Mutating a nanobody against a bacterial bAvd-like domain-containing protein

The target, a bAvd-like domain-containing protein (possibly one domain of it): MSPRYPIFEHWYKTLDWILGAIEKYPKNARFSIASRIGSISLDAMELLIEAIYTKNRKPILDQFNMQLEKLRIFFRLSHDRRYISTVQYGYISKAIDTAGKMAGGWKKS

The starting nanobody (VHH): QVQLQESGGGLVQPGGSLRLSCAASGSTSGIVAMGWYRQAPGKQRELVAAITSSGSTIYADSVKGRFTISRDNAKNTVYLQMNSLKPEDTAVYYCTALSARGGILYWGQGTQVTVSS

The predicted pose of the binder on its target:
């Protein structure tokens, strides 16, 4: 049977949204905060792939949660600097919280 | 739906080499990683190697330096070059593909690799 990984599907959608959002940041932010957000988001995706493929996933999911904490900070800054709207900030904050809950649940299973 | 077809298994002497291939077909546009697991008799399945669509690789410690995973994105095909084979590498090798559509990890039927004098 082919197992399902809801956290991976969720983060793939979230990553796609993030990459689209940071493409629209002002030029002066693209090689700083936008680039950093993109890198962290892609690192988080790679950690989920690794967690799917390895036996001892707990430390990998802890690293994933660290990437989520970094993103919370940078999206808050993005909102403070008006690079994203309040609606966008609300959306991404909820998506990150959902990913964190899924990671927590997966760690316990 | 994703279908996986393994090939390249067989019998080889210790120190020999084999190259495994796995072709994915069906709904392949969502595949973001492919990889290989193996299962020896009486043991649990274990990761051998995986590769992402961006080219990042993961290897089990037991195969590092001896096995190389690679991918032909145009053909949705993954390869496992296995060098310096040992009797401990004897197992059924399963191809896998991780699809973003549904978050599903697909498994092939497996191909037998036997390393014996």
């Amino acid at each position: 049977m082919s197992p399902r990984y809801p956290i991976f599907e969720h983060w793939y959608k979230t990553l796609d949204w993030i990459l689209g959002a940071i493409e629209k940041y002002p030029k002066n932010a693209r090689f700083s905060i936008a680039s950093r957000i993109g890198s962290i988001s892609l690192d988080a995706m790679e950690l989920l792939i690794e967690a799917i493929y390895t036996k001892n996933r707990k430390p990998i999911l802890d690293q994933f949660n660290m990437q989520l904490e970094k993103l919370r900070i940078f999206f808050r800054l993005s909102h403070d600097r008006r690079y994203i709207s309040t609606v966008q900030y609300g959306y991404i904050s909820k998506a990150i919280d959902t990913a964190g809950k899924m990671a927590g649940g997966w760690k316990k299973s | 739906q994703v279908q996986l077809q393994e090939s390249g298994g067989g019998l080889v002497q210790p120190g020999g080499s084999l190259r495994l291939s796995c072709a994915a077909s069906g709904s392949t546009s969502g595949i973001v990683a492919m990889g290989w697991y193996r299962q020896a008799p009486g043991k649990q399945r274990e990761l051998v190697a995986a590769i992402t669509s961006s080219g990042s690789t993961i290897y089990a410690d037991s195969v590092k330096g001896r096995f190389t995973i690679s991918r032909d994105n145009a053909k949705n095909t993954v390869y496992l070059q296995m060098n310096s084979l040992k009797p401990e590498d004897t197992a059924v090798y399963y191809c896998t593909a991780l699809s973003a559509r549904g978050g599903i990890l697909y498994w092939g039927q497996g191909t037998q690799v036997t390393v014996s004098s």

The site combines the target's N-terminal loop, Ser2 to Tyr5, with helical surface from Phe8 to Tyr12 and from Glu46 to Tyr53. The nanobody's CDR3 runs along that loop and reaches onto the helices, while CDR2 faces target Glu46, Ile49 and Glu50. Target Tyr53 sits among binder Ala33, Tyr37, Leu47, Ala50, Thr96 and Leu105. Numbering is sequential along each chain and follows no antibody scheme.

All structures and changes in binding here are computed predictions, with nothing measured at the bench.

1. The first candidate changes Gly35 to Tyr in CDR1, and predicted binding is far weaker than for the starting design. The glycine only grazes target Tyr53, and with tyrosine in its place the complex cannot be modelled with confidence. Probably there is no room for another ring beside the target's own. The starting design remains the running best.

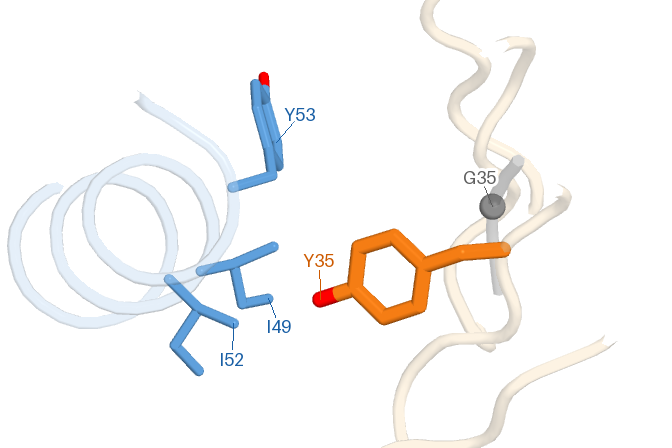
Gly35 to Tyr near target Ile49, Ile52 and Tyr53, with close-ups showing the old side chain in gray, the new one in orange and target residues in blue. Dashes in these pictures mark polar contacts in a single prediction; the text goes by what most predictions agree on, which may be fewer bonds.

2. Leu105 to Ala, in CDR3, makes predicted binding much weaker. The leucine lies against target Pro3, Tyr5 and Tyr53, and its backbone hydrogen-bonds to that of Pro3. The alanine version has no reliable pose. Alanine could in principle make the same backbone bond, so the likely loss is the leucine's hydrophobic bulk.

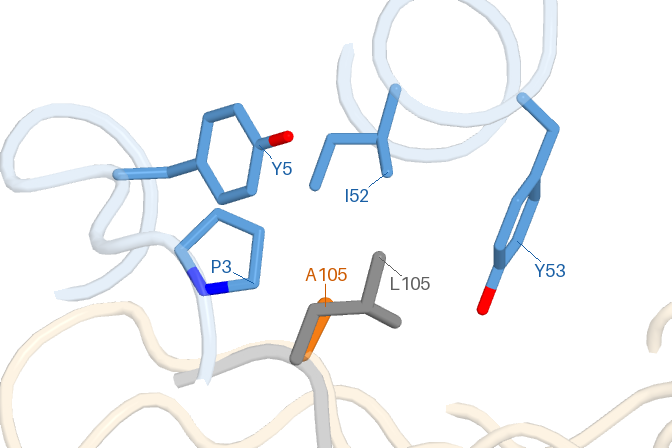
Leu105 to Ala, with target Pro3, Tyr5, Ile52 and Tyr53.

3. With Arg101 to Val, also in CDR3, predicted binding is far stronger. The arginine has no consistent partner on the target and the valine only brushes target Glu9, so contacts do not explain the gain. A small, branched residue may favor a suitable loop shape, but that is a guess. Val101 is carried forward in the new running best.

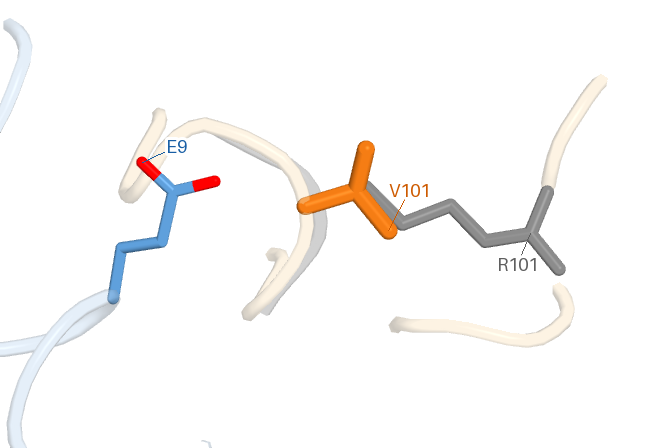
Arg101 to Val beside target Glu9.

4. Changing Ser56 to Arg in CDR2 gives stronger predicted binding. Serine hardly reaches target Glu46, whereas arginine rests against it and forms a salt bridge. A long, positively charged side chain seems well suited to this acidic part of the site. The running best now carries Arg56 and Val101.

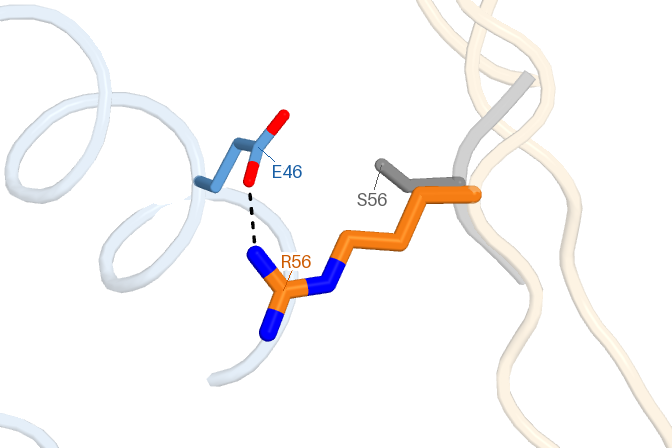
Ser56 to Arg beside target Glu46.

5. The next candidate takes Leu105 to Asp, and predicted binding comes out far weaker. Aspartate keeps the backbone bond to target Pro3, still touches Tyr5 and adds a hydrogen bond from its backbone to Ser2, but the packing against Pro3 and Tyr53 is gone. Elsewhere, binder Tyr37 loses its hydrogen bond to the target Tyr53 backbone, and CDR2 contacts shift. A charged group is probably a poor fit among these rings.

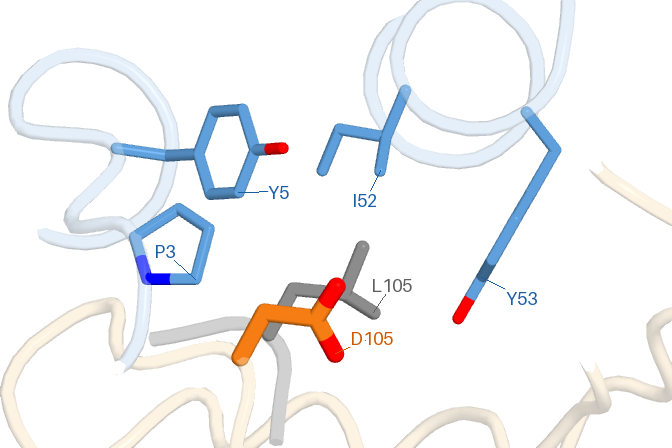
Leu105 to Asp among target Pro3, Tyr5, Ile52 and Tyr53.

6. Leu105 to Ser leaves predicted binding much weaker than the running best. The serine's backbone bonds to target Ser2 and Pro3, but none of the leucine's packing survives, and binder Tyr37 and Thr96 both lose their hydrogen bonds to target Tyr53. Backbone bonding apparently cannot make up for the missing nonpolar side chain.

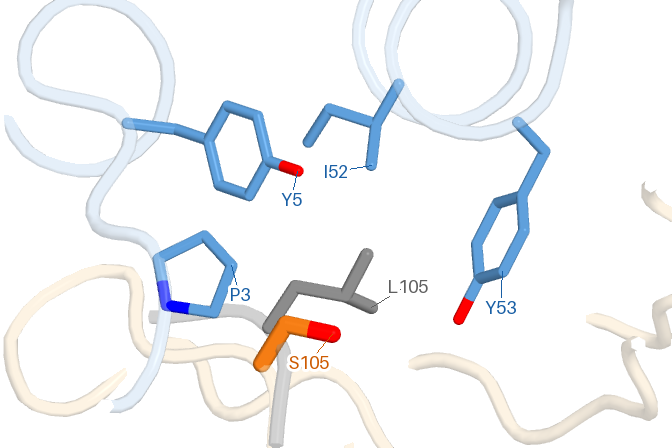
Leu105 to Ser, shown with target Pro3, Tyr5, Ile52 and Tyr53.

7. For Leu98 to Pro in CDR3, predicted binding is far weaker. Leucine spans a hydrophobic patch made of target Phe8, Ile49 and Ile52. Proline keeps Phe8 and picks up Tyr53 but gives up both isoleucines, while binder Leu105 comes away from target Tyr53. Shorter reach and a constrained backbone could both contribute.

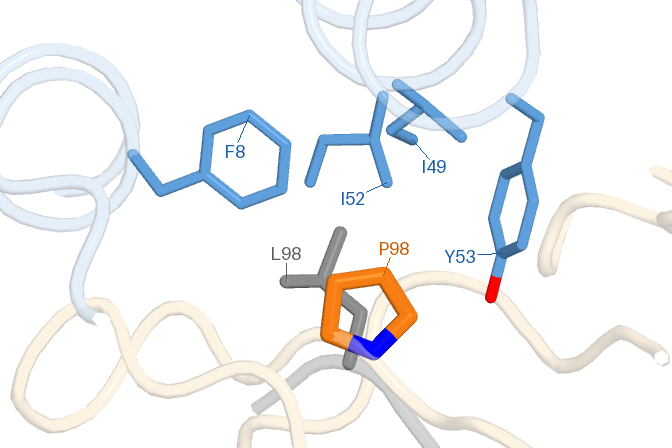
Leu98 to Pro facing target Phe8, Ile49, Ile52 and Tyr53.

8. Mutating Ile104 to Asp in CDR3 results in much weaker predicted binding. Isoleucine lies against target Arg4, so you might expect an aspartate to form a salt bridge, yet no dependable pose emerges. The original contact may rely on the nonpolar stretch of the arginine side chain, which a short acid would cover poorly.

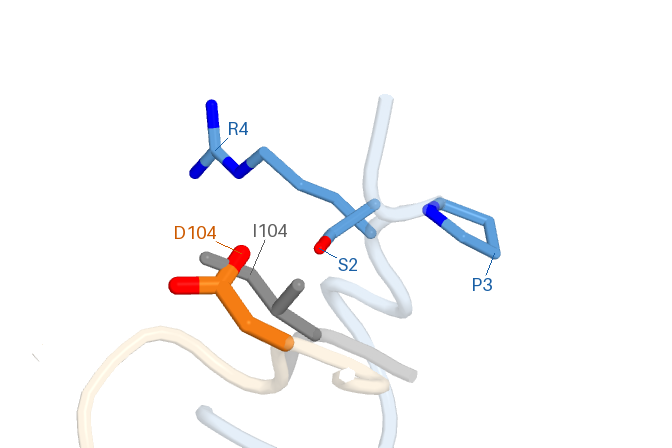
Ile104 to Asp alongside target Ser2, Pro3 and Arg4.

9. Thr52 to Lys, in CDR2, makes predicted binding weaker. Lysine retains the threonine's contact with target Ile49 and adds both packing and a salt bridge with Glu46, so the contacts alone do not account for the result. Binder Arg56 already pairs with that glutamate, and another positive charge nearby may cost more in repulsion and lost hydration than it returns.

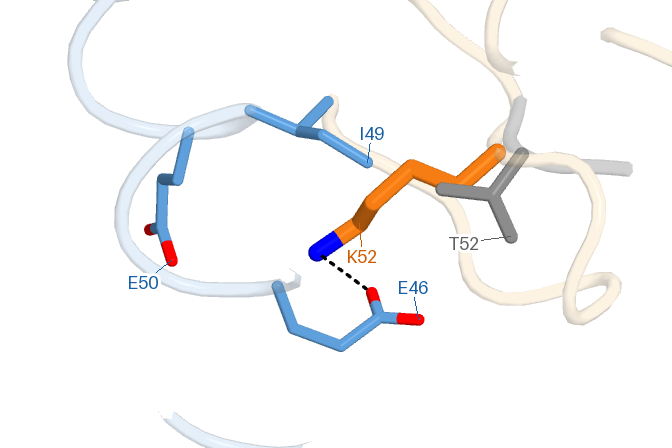
Thr52 to Lys near target Glu46, Ile49 and Glu50.

10. When the mutation is Leu98 to Lys, predicted binding is far weaker. The leucine's fit against target Phe8, Ile49 and Ile52 gives way to a complex too uncertain to read contacts from. Lysine has the length to reach this patch, but burying its charge there is likely to be costly.

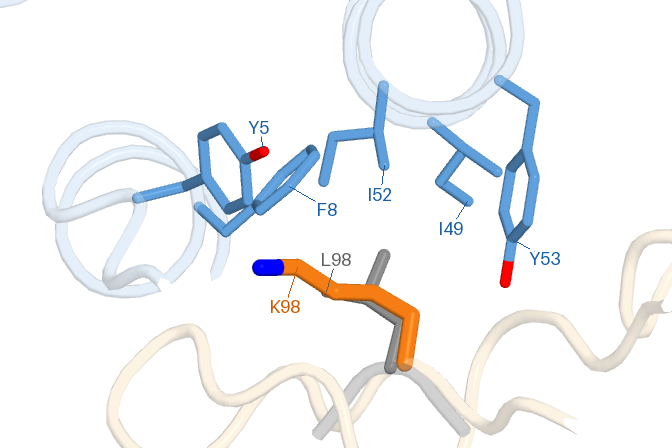
Leu98 to Lys, with target Tyr5, Phe8, Ile49, Ile52 and Tyr53.

11. Gly102 to Tyr in CDR3 gives much weaker predicted binding. The glycine backbone hydrogen-bonds to target Glu9, whereas tyrosine merely skims Arg4 and Glu9. Farther off, binder Tyr37 loses its hydrogen bond to target Tyr53, and binder Leu105 no longer packs against that residue. This suggests that a bulky side chain here changes how the nanobody sits.

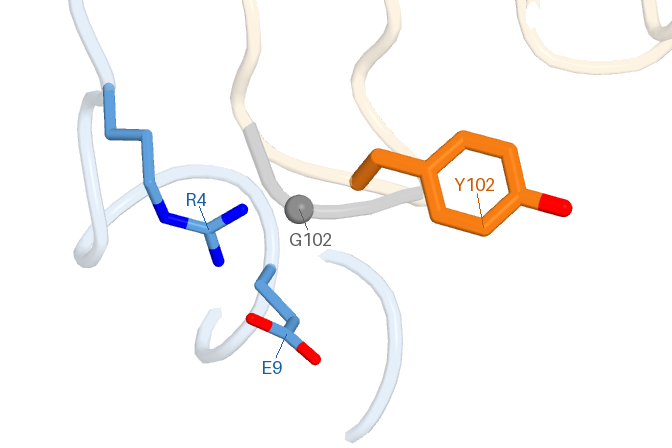
Gly102 to Tyr near target Arg4 and Glu9.

12. With Thr52 to Pro, predicted binding is essentially unchanged. Proline rests on target Ile49 just as threonine does, which suggests that the threonine hydroxyl adds little and that CDR2 tolerates a constrained backbone here. The running best keeps its threonine.

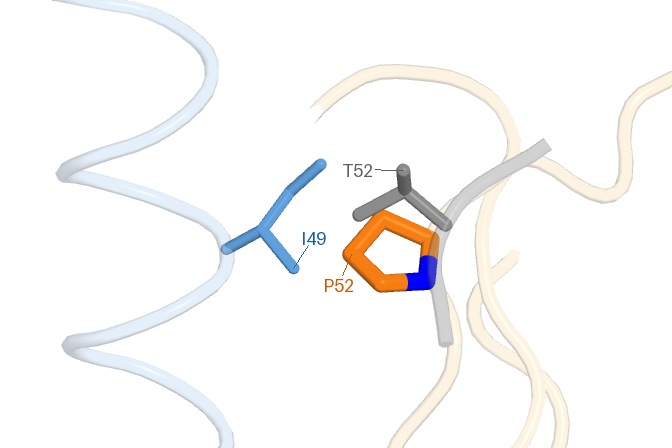
Thr52 to Pro beside target Ile49.

13. This candidate changes Gly102 to Gln, and predicted binding is weaker. The backbone bond to target Glu9 again disappears, leaving only glancing contact with Arg4 and Glu9, and binder Tyr37 moves its hydrogen bond from the backbone of target Tyr53 to that of Ile52. Glutamine costs less than tyrosine, but both results point to a loop that favors glycine's small size or backbone freedom.

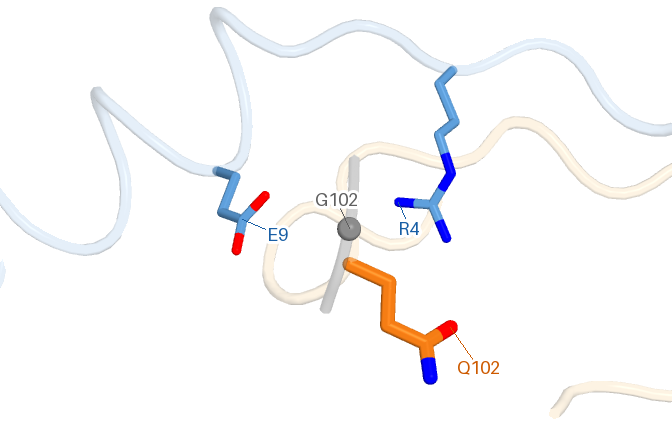
Gly102 to Gln, with target Arg4 and Glu9.

14. Ile58 to Val, in CDR2, makes predicted binding far weaker. Isoleucine leans on target Glu50, while valine makes no lasting contact with the target. The mutation removes just one carbon, but that extra reach appears to matter, so a chemically conservative change can still have a large predicted effect.

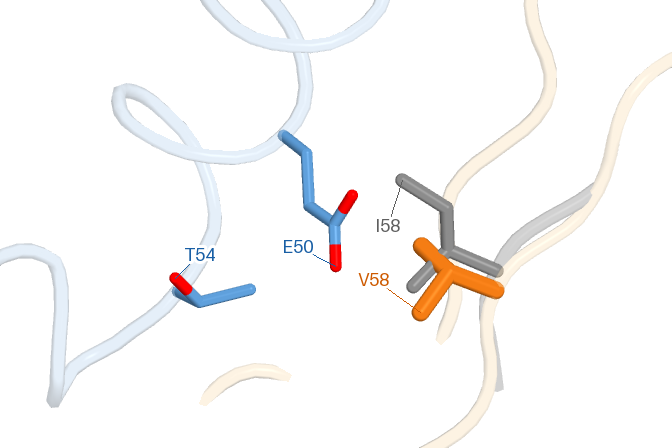
Ile58 to Val near target Glu50 and Thr54.

15. After Thr52 to Met, predicted binding is stronger. Methionine keeps the contact with target Ile49 and extends across Glu46, and binder Val32 now reaches target Ile49 too. Lysine touches the same residues and fares worse, so the benefit plausibly comes from covering more surface without adding charge. Met52 joins Arg56 and Val101 in the running best.

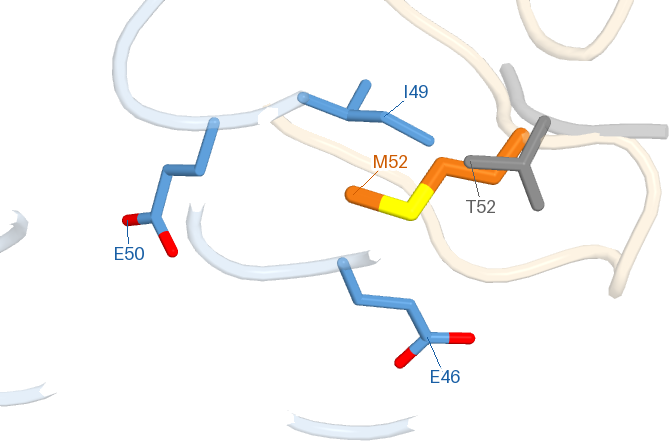
Thr52 to Met facing target Glu46, Ile49 and Glu50.

16. Changing Leu105 to Arg leads to far weaker predicted binding. Where leucine nestles among target Pro3, Tyr5 and Tyr53, arginine yields no trustworthy pose. Taken with alanine, aspartate and serine, this suggests that the position needs both adequate size and nonpolar character.

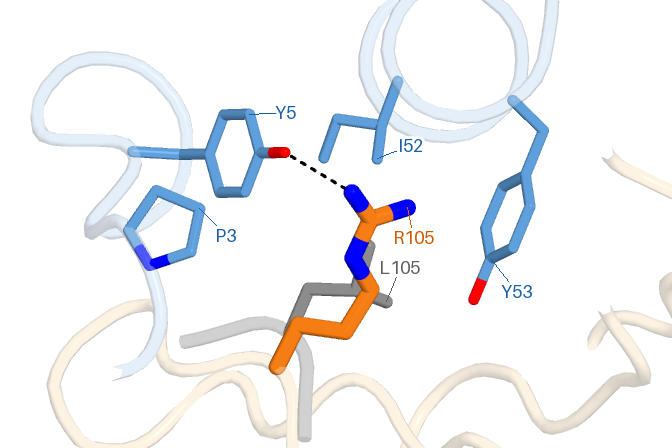
Leu105 to Arg among target Pro3, Tyr5, Ile52 and Tyr53.

The best design overall is candidate 15, which combines Thr52 to Met, Ser56 to Arg and Arg101 to Val. Its predicted binding is far stronger than that of the starting nanobody, and its interface is modelled with confidence.

Its sequence: QVQLQESGGGLVQPGGSLRLSCAASGSTSGIVAMGWYRQAPGKQRELVAAIMSSGRTIYADSVKGRFTISRDNAKNTVYLQMNSLKPEDTAVYYCTALSAVGGILYWGQGTQVTVSS

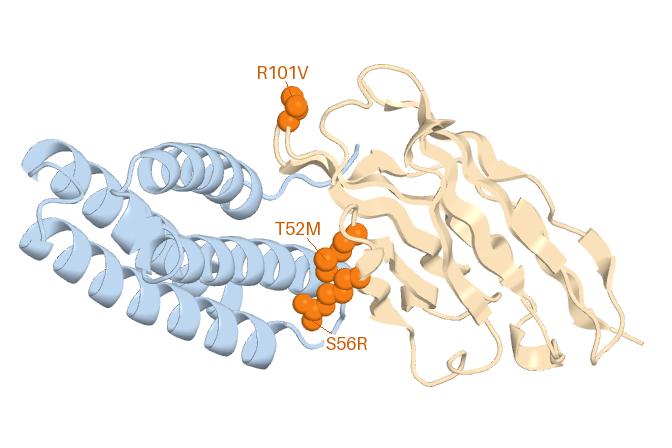
The whole final complex, with the target in pale blue, the binder in pale orange and the mutated side chains Met52, Arg56 and Val101 as orange spheres.

For this target, the predictions favor a binder that encloses target Tyr53 and covers the hydrophobic surface beside it. Binder Ala33, Tyr37, Leu47 and Ala50 surround that tyrosine, with hydrogen bonds from Tyr37 and Thr96, and Gly35 probably leaves it room. In CDR3, the preferred residues are leucines at 98 and 105, a nonpolar Ile104 against target Arg4, glycine at 102 and valine over arginine at 101. The backbones of binder Gly103 and Leu105 pair with the target's N-terminal loop.

In CDR2, the predictions favor a long, uncharged Met52 over target Glu46 and Ile49, the full reach of binder Ile58, and a positive charge at binder position 56, where arginine forms salt bridges with target Glu46 and Glu50 in the final model. They disfavor large side chains at binder positions 35 and 102, shorter ones at 58, 98 and 105, and the charged replacements tried at 52, 98, 104 and 105, even where an opposite charge lies close by on the target.